Researcher: The target is an S-adenosyl-L-methionine methyltransferase: MITRLDLFIDRMVSQRACLDYAIAETAGMSGPVFELGLGNGRTYHHMKHNINGRDIYVFERAVASHPDSTPPEELTILGDVRETLPAAVERFGATASLIHADLGGHNRAKNDAFARLVSPLIEPLLAVGGMMVSSDRMYFDSLREMPLPPDAVEGRCFIYRRDA

The starting antibody Fv is: VH: QVQLVESGGGVVQPGRSLRLSCAASGFTVSDYNTHWVRQAPGKGLEWVALIKANGDNKYYADSVKGRFTISRDNSKNTVYLQVNTLRAEDTALYYCARTGYSPGGQYIYALAYWGQGTLVTVSS VL: QSVLTQPPSVSAAPGQMVTISCSGSSSIIEELDISWYQHLPGTAPKLLIYDNSKRPSGIPDRFSGSKSGTSVTLGITGLQTGDEADYYCGTPLLRKNPGVFGGGTKLTVL

The predicted pose of the binder on its target:
């Protein structure tokens, strides 16, 4: 018996488990963290309180998050990620230590199409050794898909790493 | 050559136990999720149990919880299903199955590789 | 009550096309990644489609998958007598569950 609450819990547990794993694996890196999509800001709040010494830049069209999850203006990159990600490549180069994306809505087919579109825009930002965590399957040319941590449910969250 | 070979099935009386084995070759069992799926005579497929790669998290269908135990022995490259307190409705062909990777290196969470099954018959 | 519902049978002539549905509530179907399996009697099940629409290596493109709000659909074109089998939709790994299958659909090629 699978309920809508069960599916929601699966996604939230998986997202937290994958973020915690990636935060730990990248803790020795100094490059910036990118949060692609803010929403209410639950994952931003989690990263803000579990990442030390790295700036977290938020990419969003409009900030409407909970007050505790609102990033400082200087760490907020407003606009369409199809435009702001190429601009970020010019600004930052391949320096990101951790990139998290939760850009999809309810429509899984539209999410997959968008993931295919943005994957090549995200890939150039990641530093060697950096990790990417996504709520949707991504389509990178050179990043390795990682096995998930034990508490994560396969298909609910995905992890990638740049090895070279 | 990925191969899964089930064994340990047989005819047993209700209330008895069996240990089913899934011997793997061509891959390391701890690198992939391993599943047990069964099919009772004249019925559809039923997901029974799962042991996850790394970390040994285990999941069971409600119909078998408390009676079945999945385990893995990495030194023997083998997954086991201990089937206890067997009932007539547990009569089935038991398959073990594994997840996979696409040619492009994406992880396939679905059951990409299957064994041929081992038959358990619970008769009174 | 089954999460995934399939018709018990479908039929079509050789060379024709058939579709097999796998349905549930729209909010649940939207969250699930559906796979399709072909099961010939006396053999192991075979993965045809994963992640709603993707084919593993070795599966011809006359097998296709698609997803809409309340259902996922397996399409088979150019039907062959060897396609006569049971077809199952399923979703792997759910929280506190190893996964679920639909009830299965028997395809008869007439």
């Amino acid at each position: 018996m699978i309920t809508r609450l069960d599916l929601f819990i699966d996604r939230m547990v998986s997202q937290r488990a994958c973020l915690d794993y990636a935060i730990a694996e990248t803790a020795g890196m100094s490059g910036p963290v990118f949060e692609l999509g803010l929403g209410n800001g639950r994952t931003y709040h989690h990263m803000k309180h579990n990442i030390n010494g790295r700036d977290i830049y938020v990419f969003e069209r409009a900030v409407a998050s909970h007050p505790d999850s609102t990033p400082p203006e200087e760490l907020t990159i407003l606009g369409d990620v199809r435009e702001t990600l190429p601009a970020a490549v010019e600004r930052f180069g391949a320096t990101a230590s951790l990139i998290h994306a939760d850009l999809g809505g309810h429509n899984r087919a539209k999410n997959d199409a968008f993931a295919r579109l943005v994957s090549p825009l995200i890939e150039p930002l990641l530093a060697v050794g950096g990790m990417m965590v996504s709520s949707d399957r991504m389509y990178f040319d050179s990043l390795r898909e990682m096995p998930l941590p034990p508490d994560a449910v396969e298909g609910r969250c995905f992890i990638y790493r740049r090895d070279a | 050559q990925v191969q899964l070979v089930e064994s340990g099935g047989g005819v047993v009386q209700p209330g008895r136990s069996l240990r089913l084995s899934c011997a793997a070759s061509g891959f390391t069992v701890s690198d992939y999720n391993t599943h047990w799926v069964r099919q009772a005579p004249g019925k559809g497929l039923e997901w029974v149990a799962l042991i996850k790669a790394n970390g040994d998290n285990k999941y069971y269908a409600d119909s078998v919880k408390g009676r079945f135990t999945i385990s893995r022995d990495n030194s023997k490259n083998t997954v086991y299903l201990q089937v206890n307190t067997l009932r007539a409705e547990d009569t089935a062909l038991y398959y073990c199955a594994r997840t996979g990777y696409s040619p492009g290196g994406q992880y396939i969470y679905a059951l990409a590789y299957w064994g041929q099954g081992t038959l358990v018959t619970v008769s009174s | 009550q089954s999460v995934l519902t399939q018709p018990p049978s479908v039929s079509a002539a050789p060379g024709q096309m058939v579709t097999i549905s796998c349905s549930g509530s729209s909010s649940i179907i939207e969250e699930l990644d559906i796979s399709w399996y072909q099961h010939l009697p006396g053999t192991a099940p075979k993965l045809l489609i994963y992640d709603n629409s993707k084919r593993p290596s070795g599966i011809p493109d006359r097998f296709s998958g698609s997803k809409s709000g309340t259902s996922v659909t397996l399409g088979i074109t150019g039907l062959q007598t060897g396609d006569e089998a049971d077809y199952y939709c399923g979703t792997p790994l759910l929280r506190k569950n190893p996964g679920v299958f639909g009830g299965g659909t028997k395809l008869t090629v007439l």

Where does it sit?

Modeller: Numbering each chain sequentially, the heavy chain meets the target's Arg137 to Phe158 stretch, including Glu145 and Glu154. The light chain reaches the N-terminal region around Ile2 and Leu7, plus Arg108 and Arg137. Binder residues are labelled heavy or light; the rest are the target's. Nothing here has been made or tested: structures and outcomes alike are computed.

Researcher: Evaluate heavy p.Lys52Arg/light p.Leu93Pro: better, worse or equivalent?

Modeller: A better predicted binder, and the new incumbent. Heavy Arg52 keeps lysine's salt bridge to Glu154 and backbone hydrogen bond to Ala152, but loses the one to Pro150. Light Pro93 trades leucine's packing on Glu154 for a graze of Val153. Meanwhile light Glu30, Glu31 and Leu32 engage Arg108, Arg156 and Leu7 respectively. Neither edit can be credited separately.

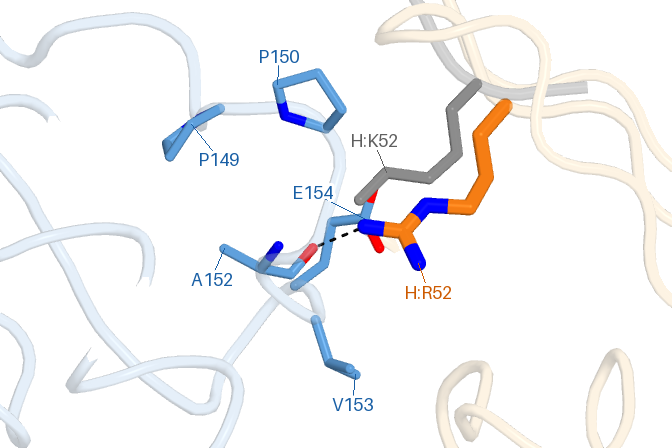
Heavy p.Lys52Arg near Pro150, Ala152 and Glu154, with the old side chain gray, the new orange and the target blue. The close-ups each come from a single predicted structure, whose polar contacts are dashed; the discussion ignores those that don't recur across predictions.

Researcher: Does light p.Leu32Asp make it stick better?

Modeller: No, predicted binding is far worse. Light Leu32 rests against Leu7, whereas the variant has no reliable pose. A charged carboxylate probably suits that hydrophobic contact poorly.

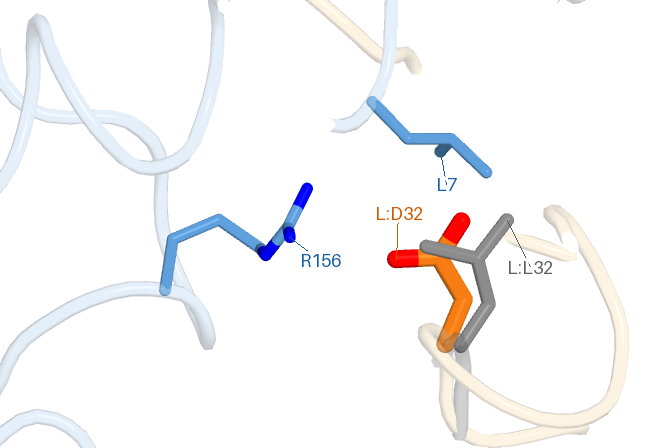
Light p.Leu32Asp, overlaid on the earlier pose, beside Leu7 and Arg156.

Researcher: Indicate whether heavy p.Asn33Lys/light p.Asp33Gln raises, lowers or preserves binding.

Modeller: It lowers predicted binding sharply, leaving no trustworthy placement. The edits replace heavy Asn33, hydrogen-bonded to Glu154, and light Asp33, salt-bridged to Arg108. Lysine may be too long and glutamine lacks the charge, but either could be responsible.

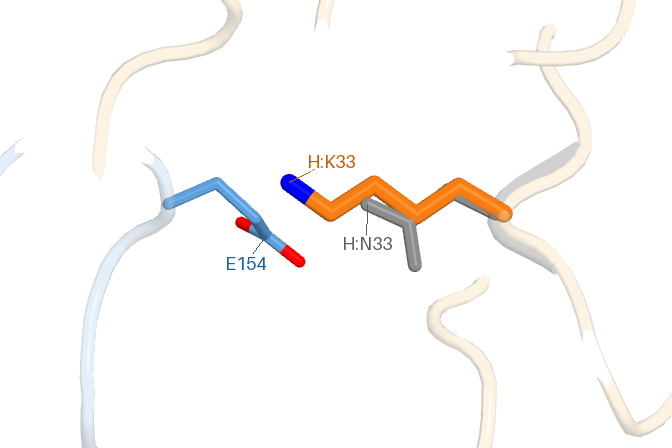
Heavy p.Asn33Lys, overlaid on the earlier pose, beside Glu154.

Researcher: How does heavy p.Tyr107Phe compare?

Modeller: It is predicted to bind better and becomes the incumbent. The tyrosine's backbone hydrogen-bonds to Arg137. Phenylalanine keeps that bond, adds one to Glu145, and lies against Glu145, Met146 and Pro147. Shedding the hydroxyl plausibly lets the ring settle onto this partly nonpolar surface.

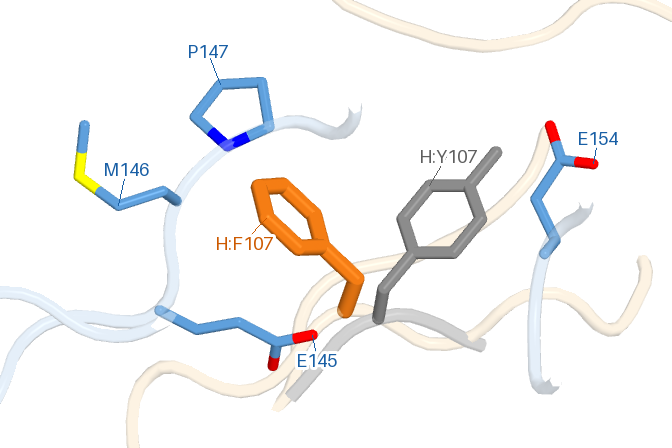
Heavy p.Tyr107Phe with Glu145, Met146 and Pro147.

Researcher: Does heavy p.Asn54Asp improve the hold?

Modeller: No, predicted binding stays roughly level, so the incumbent stands. Heavy Asn54 hydrogen-bonds to the Leu148 backbone and leans on Pro150; aspartate only brushes Pro150. Those contacts seem dispensable.

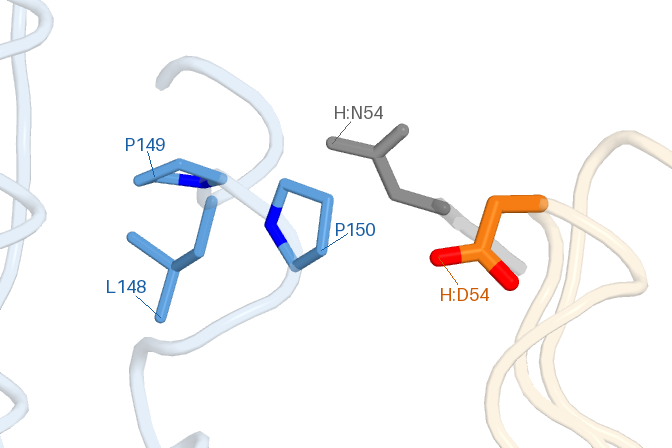
Heavy p.Asn54Asp alongside Leu148, Pro149 and Pro150.

Researcher: Does heavy p.Tyr109Thr/light p.Leu32Glu raise, lower or preserve binding?

Modeller: It lowers it greatly in the prediction, with no dependable pose. Heavy Tyr109 covers Glu154, which little threonine may not reach, and an acid again replaces the leucine facing Leu7. That echoes the aspartate result, though this pair isolates neither edit.

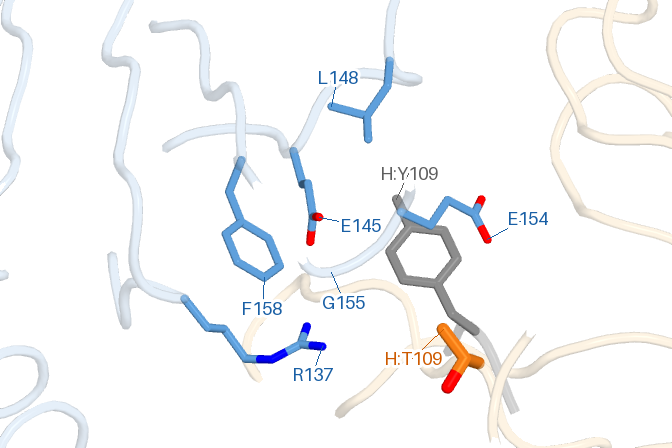
Heavy p.Tyr109Thr near Glu145, Glu154, Gly155 and Phe158.

Researcher: Evaluate heavy p.Asn54Asp/p.Phe107Arg.

Modeller: A worse predicted binder. Heavy Asp54 loses steady contact with the target. Heavy Arg107 retains the backbone bonds and Glu145 packing, but leaves Met146 and Pro147. Since the aspartate alone changes little, arginine is the likelier cause: even beside a glutamate, a ring appears preferable to positive charge.

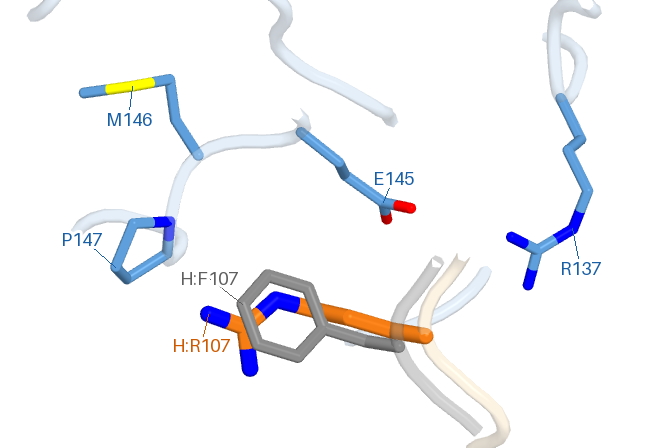
Heavy p.Phe107Arg with Arg137, Glu145, Met146 and Pro147.

Researcher: Does light p.Leu94Gly help it stick?

Modeller: Yes, predicted binding improves, and this is now the incumbent. Leucine's contact with Ile2 goes, and glycine merely skims Asp10, Val153 and Arg156. Its neighbours gain: light Pro93 makes a backbone hydrogen bond to Arg156, and light Arg95 packs against Ile9 and Asp10, although light Glu31 loses its Arg156 salt bridge. Glycine's smallness and flexibility may let the loop sit closer.

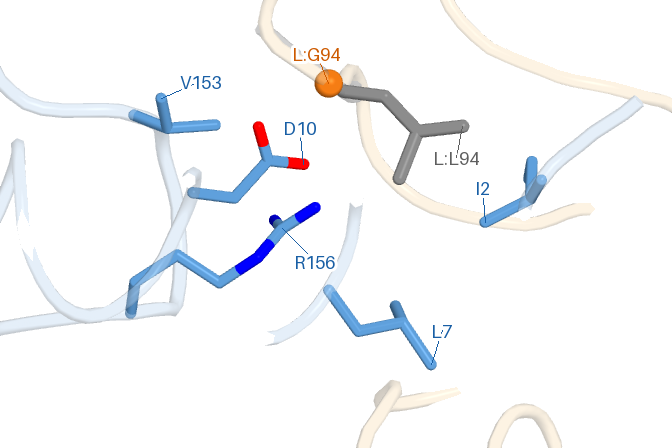
Light p.Leu94Gly among Ile2, Asp10, Val153 and Arg156.

Researcher: Indicate what light p.Lys96Arg does to binding.

Modeller: It preserves predicted binding and is not carried forward. Neither side chain holds a steady target contact here, so exchanging positive charges probably matters little.

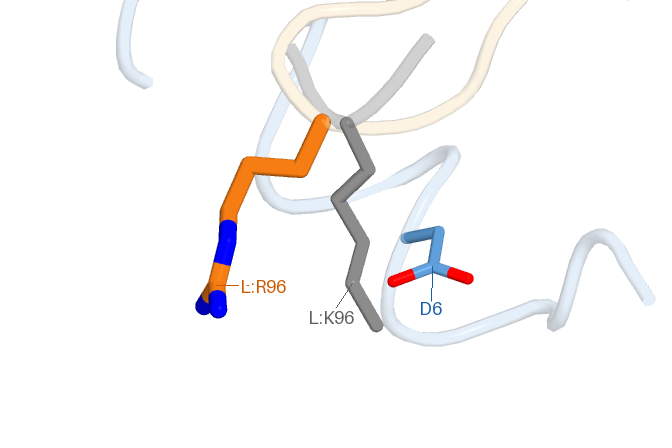
Light p.Lys96Arg near Asp6.

Researcher: Is heavy p.Ala53Gln better, worse or equivalent?

Modeller: Equivalent in the prediction, so the alanine stays. It has no lasting contact, and the longer glutamine just reaches Pro147. Heavy Gln106 loses a hydrogen bond to Arg137, apparently at little cost.

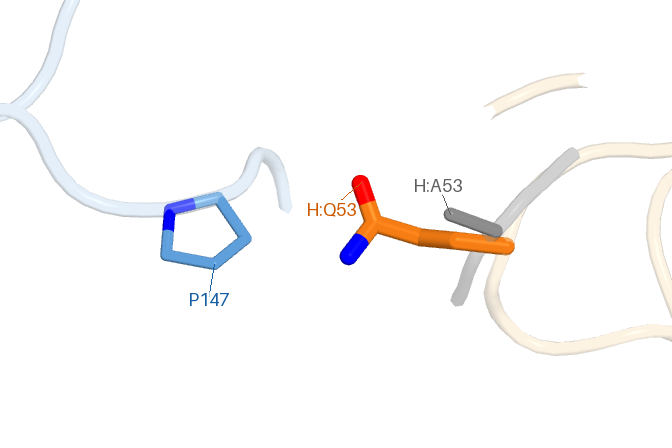
Heavy p.Ala53Gln beside Pro147.

Researcher: Does heavy p.Tyr32Phe/p.Tyr101Ile tighten binding?

Modeller: Yes, it improves predicted binding and takes over as incumbent. Neither position steadily touches the target before or after, so direct contacts do not explain it. Light Glu30 gains packing on Asn107 and light Glu31 on His106, perhaps through a shift in the loops. Which edit matters is unresolved.

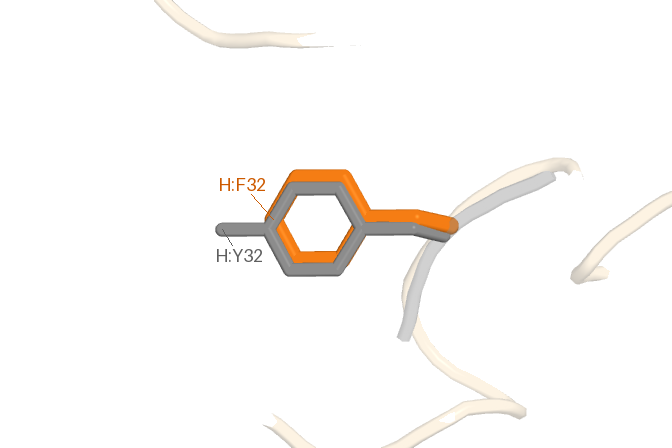
Heavy p.Tyr32Phe, with no target residue close enough to draw.

Researcher: Does heavy p.Tyr109Lys raise, lower or preserve binding?

Modeller: It lowers predicted binding steeply. Lysine lies against Glu154 and Gly155 just as tyrosine does, so local contacts do not explain the drop. However, light Glu30 and Glu31 lose their hold on His106 to Arg108. The broad ring may support the whole docking arrangement in a way a flexible chain cannot.

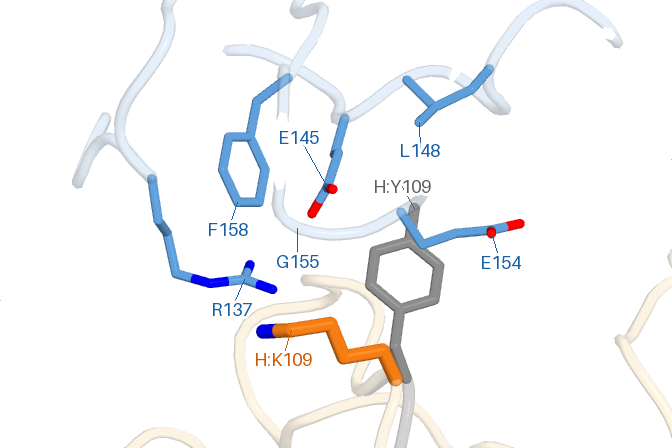
Heavy p.Tyr109Lys near Glu145, Glu154, Gly155 and Phe158.

Researcher: Evaluate heavy p.Phe107Arg/light p.Glu30Trp.

Modeller: The variant is predicted to bind worse. Heavy Arg107 keeps the backbone bonds but again lacks phenylalanine's Met146 contact. Light Trp30 lies on Asn107 and Arg108, giving up glutamate's His106 packing and backbone hydrogen bond with Arg108. Either loss could contribute.

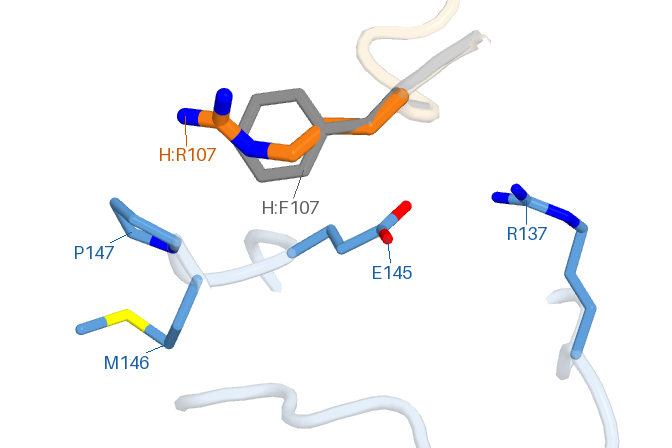
Heavy p.Phe107Arg with Arg137, Glu145, Met146 and Pro147.

Researcher: Does light p.Asp33Asn/p.Gly94Tyr make it stick better?

Modeller: No, predicted binding is much worse. Light Asp33 by now only grazes Arg108 and Gly155, and uncharged asparagine still grazes Arg108. Light Tyr94 reaches Ile2, as leucine once did, while light Glu30 and Glu31 lose their contacts with His106 to Arg108. Bulk at light 94 may displace the chain, though the lost charge could also matter.

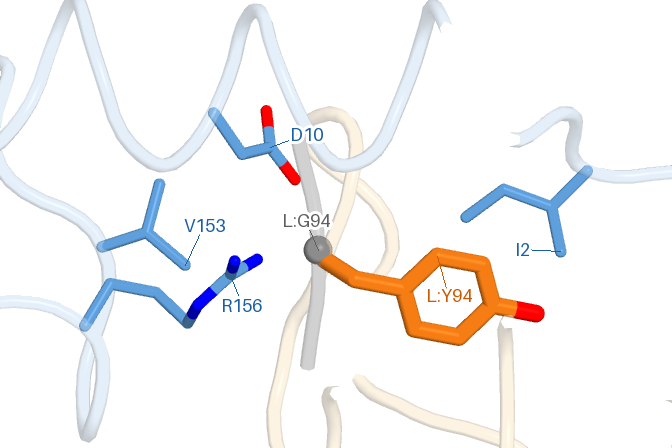
Light p.Gly94Tyr among Ile2, Asp10, Val153 and Arg156.

Researcher: Indicate how light p.Pro92Ile/p.Lys96Arg affects binding.

Modeller: It lowers predicted binding. Isoleucine, like proline, only brushes Glu154 and Arg156, but light Pro93 loses its backbone bond to Arg156. In this incumbent light Lys96 forms a salt bridge with Asp6, which arginine scarcely touches. Proline may shape the loop, but the arginine's earlier neutrality does not clear it, because lysine then had no such bridge.

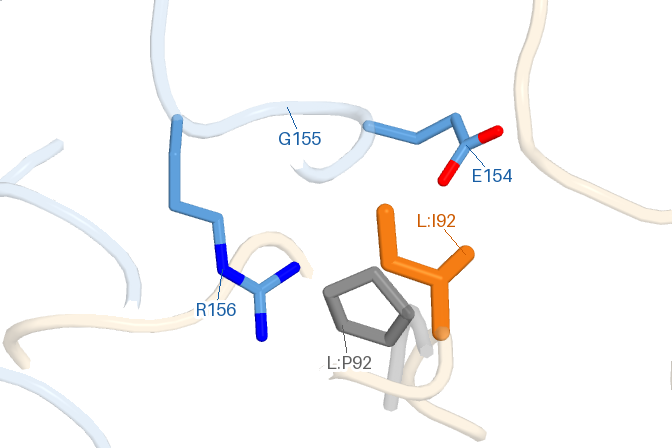
Light p.Pro92Ile beside Glu154, Gly155 and Arg156.

Researcher: Which design comes out best overall?

Modeller: The incumbent carrying heavy p.Tyr32Phe/p.Lys52Arg/p.Tyr101Ile/p.Tyr107Phe and light p.Leu93Pro/p.Leu94Gly. It is predicted to bind far better than the start, with a confidently modelled interface.

Its sequence is: VH: QVQLVESGGGVVQPGRSLRLSCAASGFTVSDFNTHWVRQAPGKGLEWVALIRANGDNKYYADSVKGRFTISRDNSKNTVYLQVNTLRAEDTALYYCARTGISPGGQFIYALAYWGQGTLVTVSS VL: QSVLTQPPSVSAAPGQMVTISCSGSSSIIEELDISWYQHLPGTAPKLLIYDNSKRPSGIPDRFSGSKSGTSVTLGITGLQTGDEADYYCGTPPGRKNPGVFGGGTKLTVL

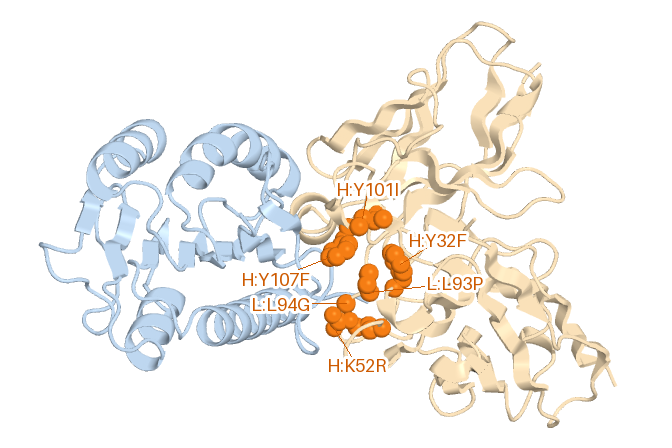
The final complex, with the target pale blue, the binder pale orange and side chains differing from the start as orange spheres.

Researcher: What does this target want from a binder?

Modeller: The predictions favor surrounding Glu154 with a short hydrogen-bonding side chain at heavy 33, a positive one at heavy 52 and tyrosine at heavy 109. They favor phenylalanine at heavy 107 against Glu145 to Pro147, and hydrophobic light Leu32 against Leu7. Light Pro92, Pro93 and Gly94 accompany a close fit at Arg156, with light Arg95 lying on the N-terminal helix and light Glu30 and Glu31 along His106 to Arg108. Heavy 53 and 54 look tolerant.

They disfavor an acid at light 32 and lysine at heavy 109 and, less cleanly, arginine at heavy 107, bulk at light 94 and removing light Asp33's charge. A nearby target glutamate is not reason enough to trade a ring for a positive side chain.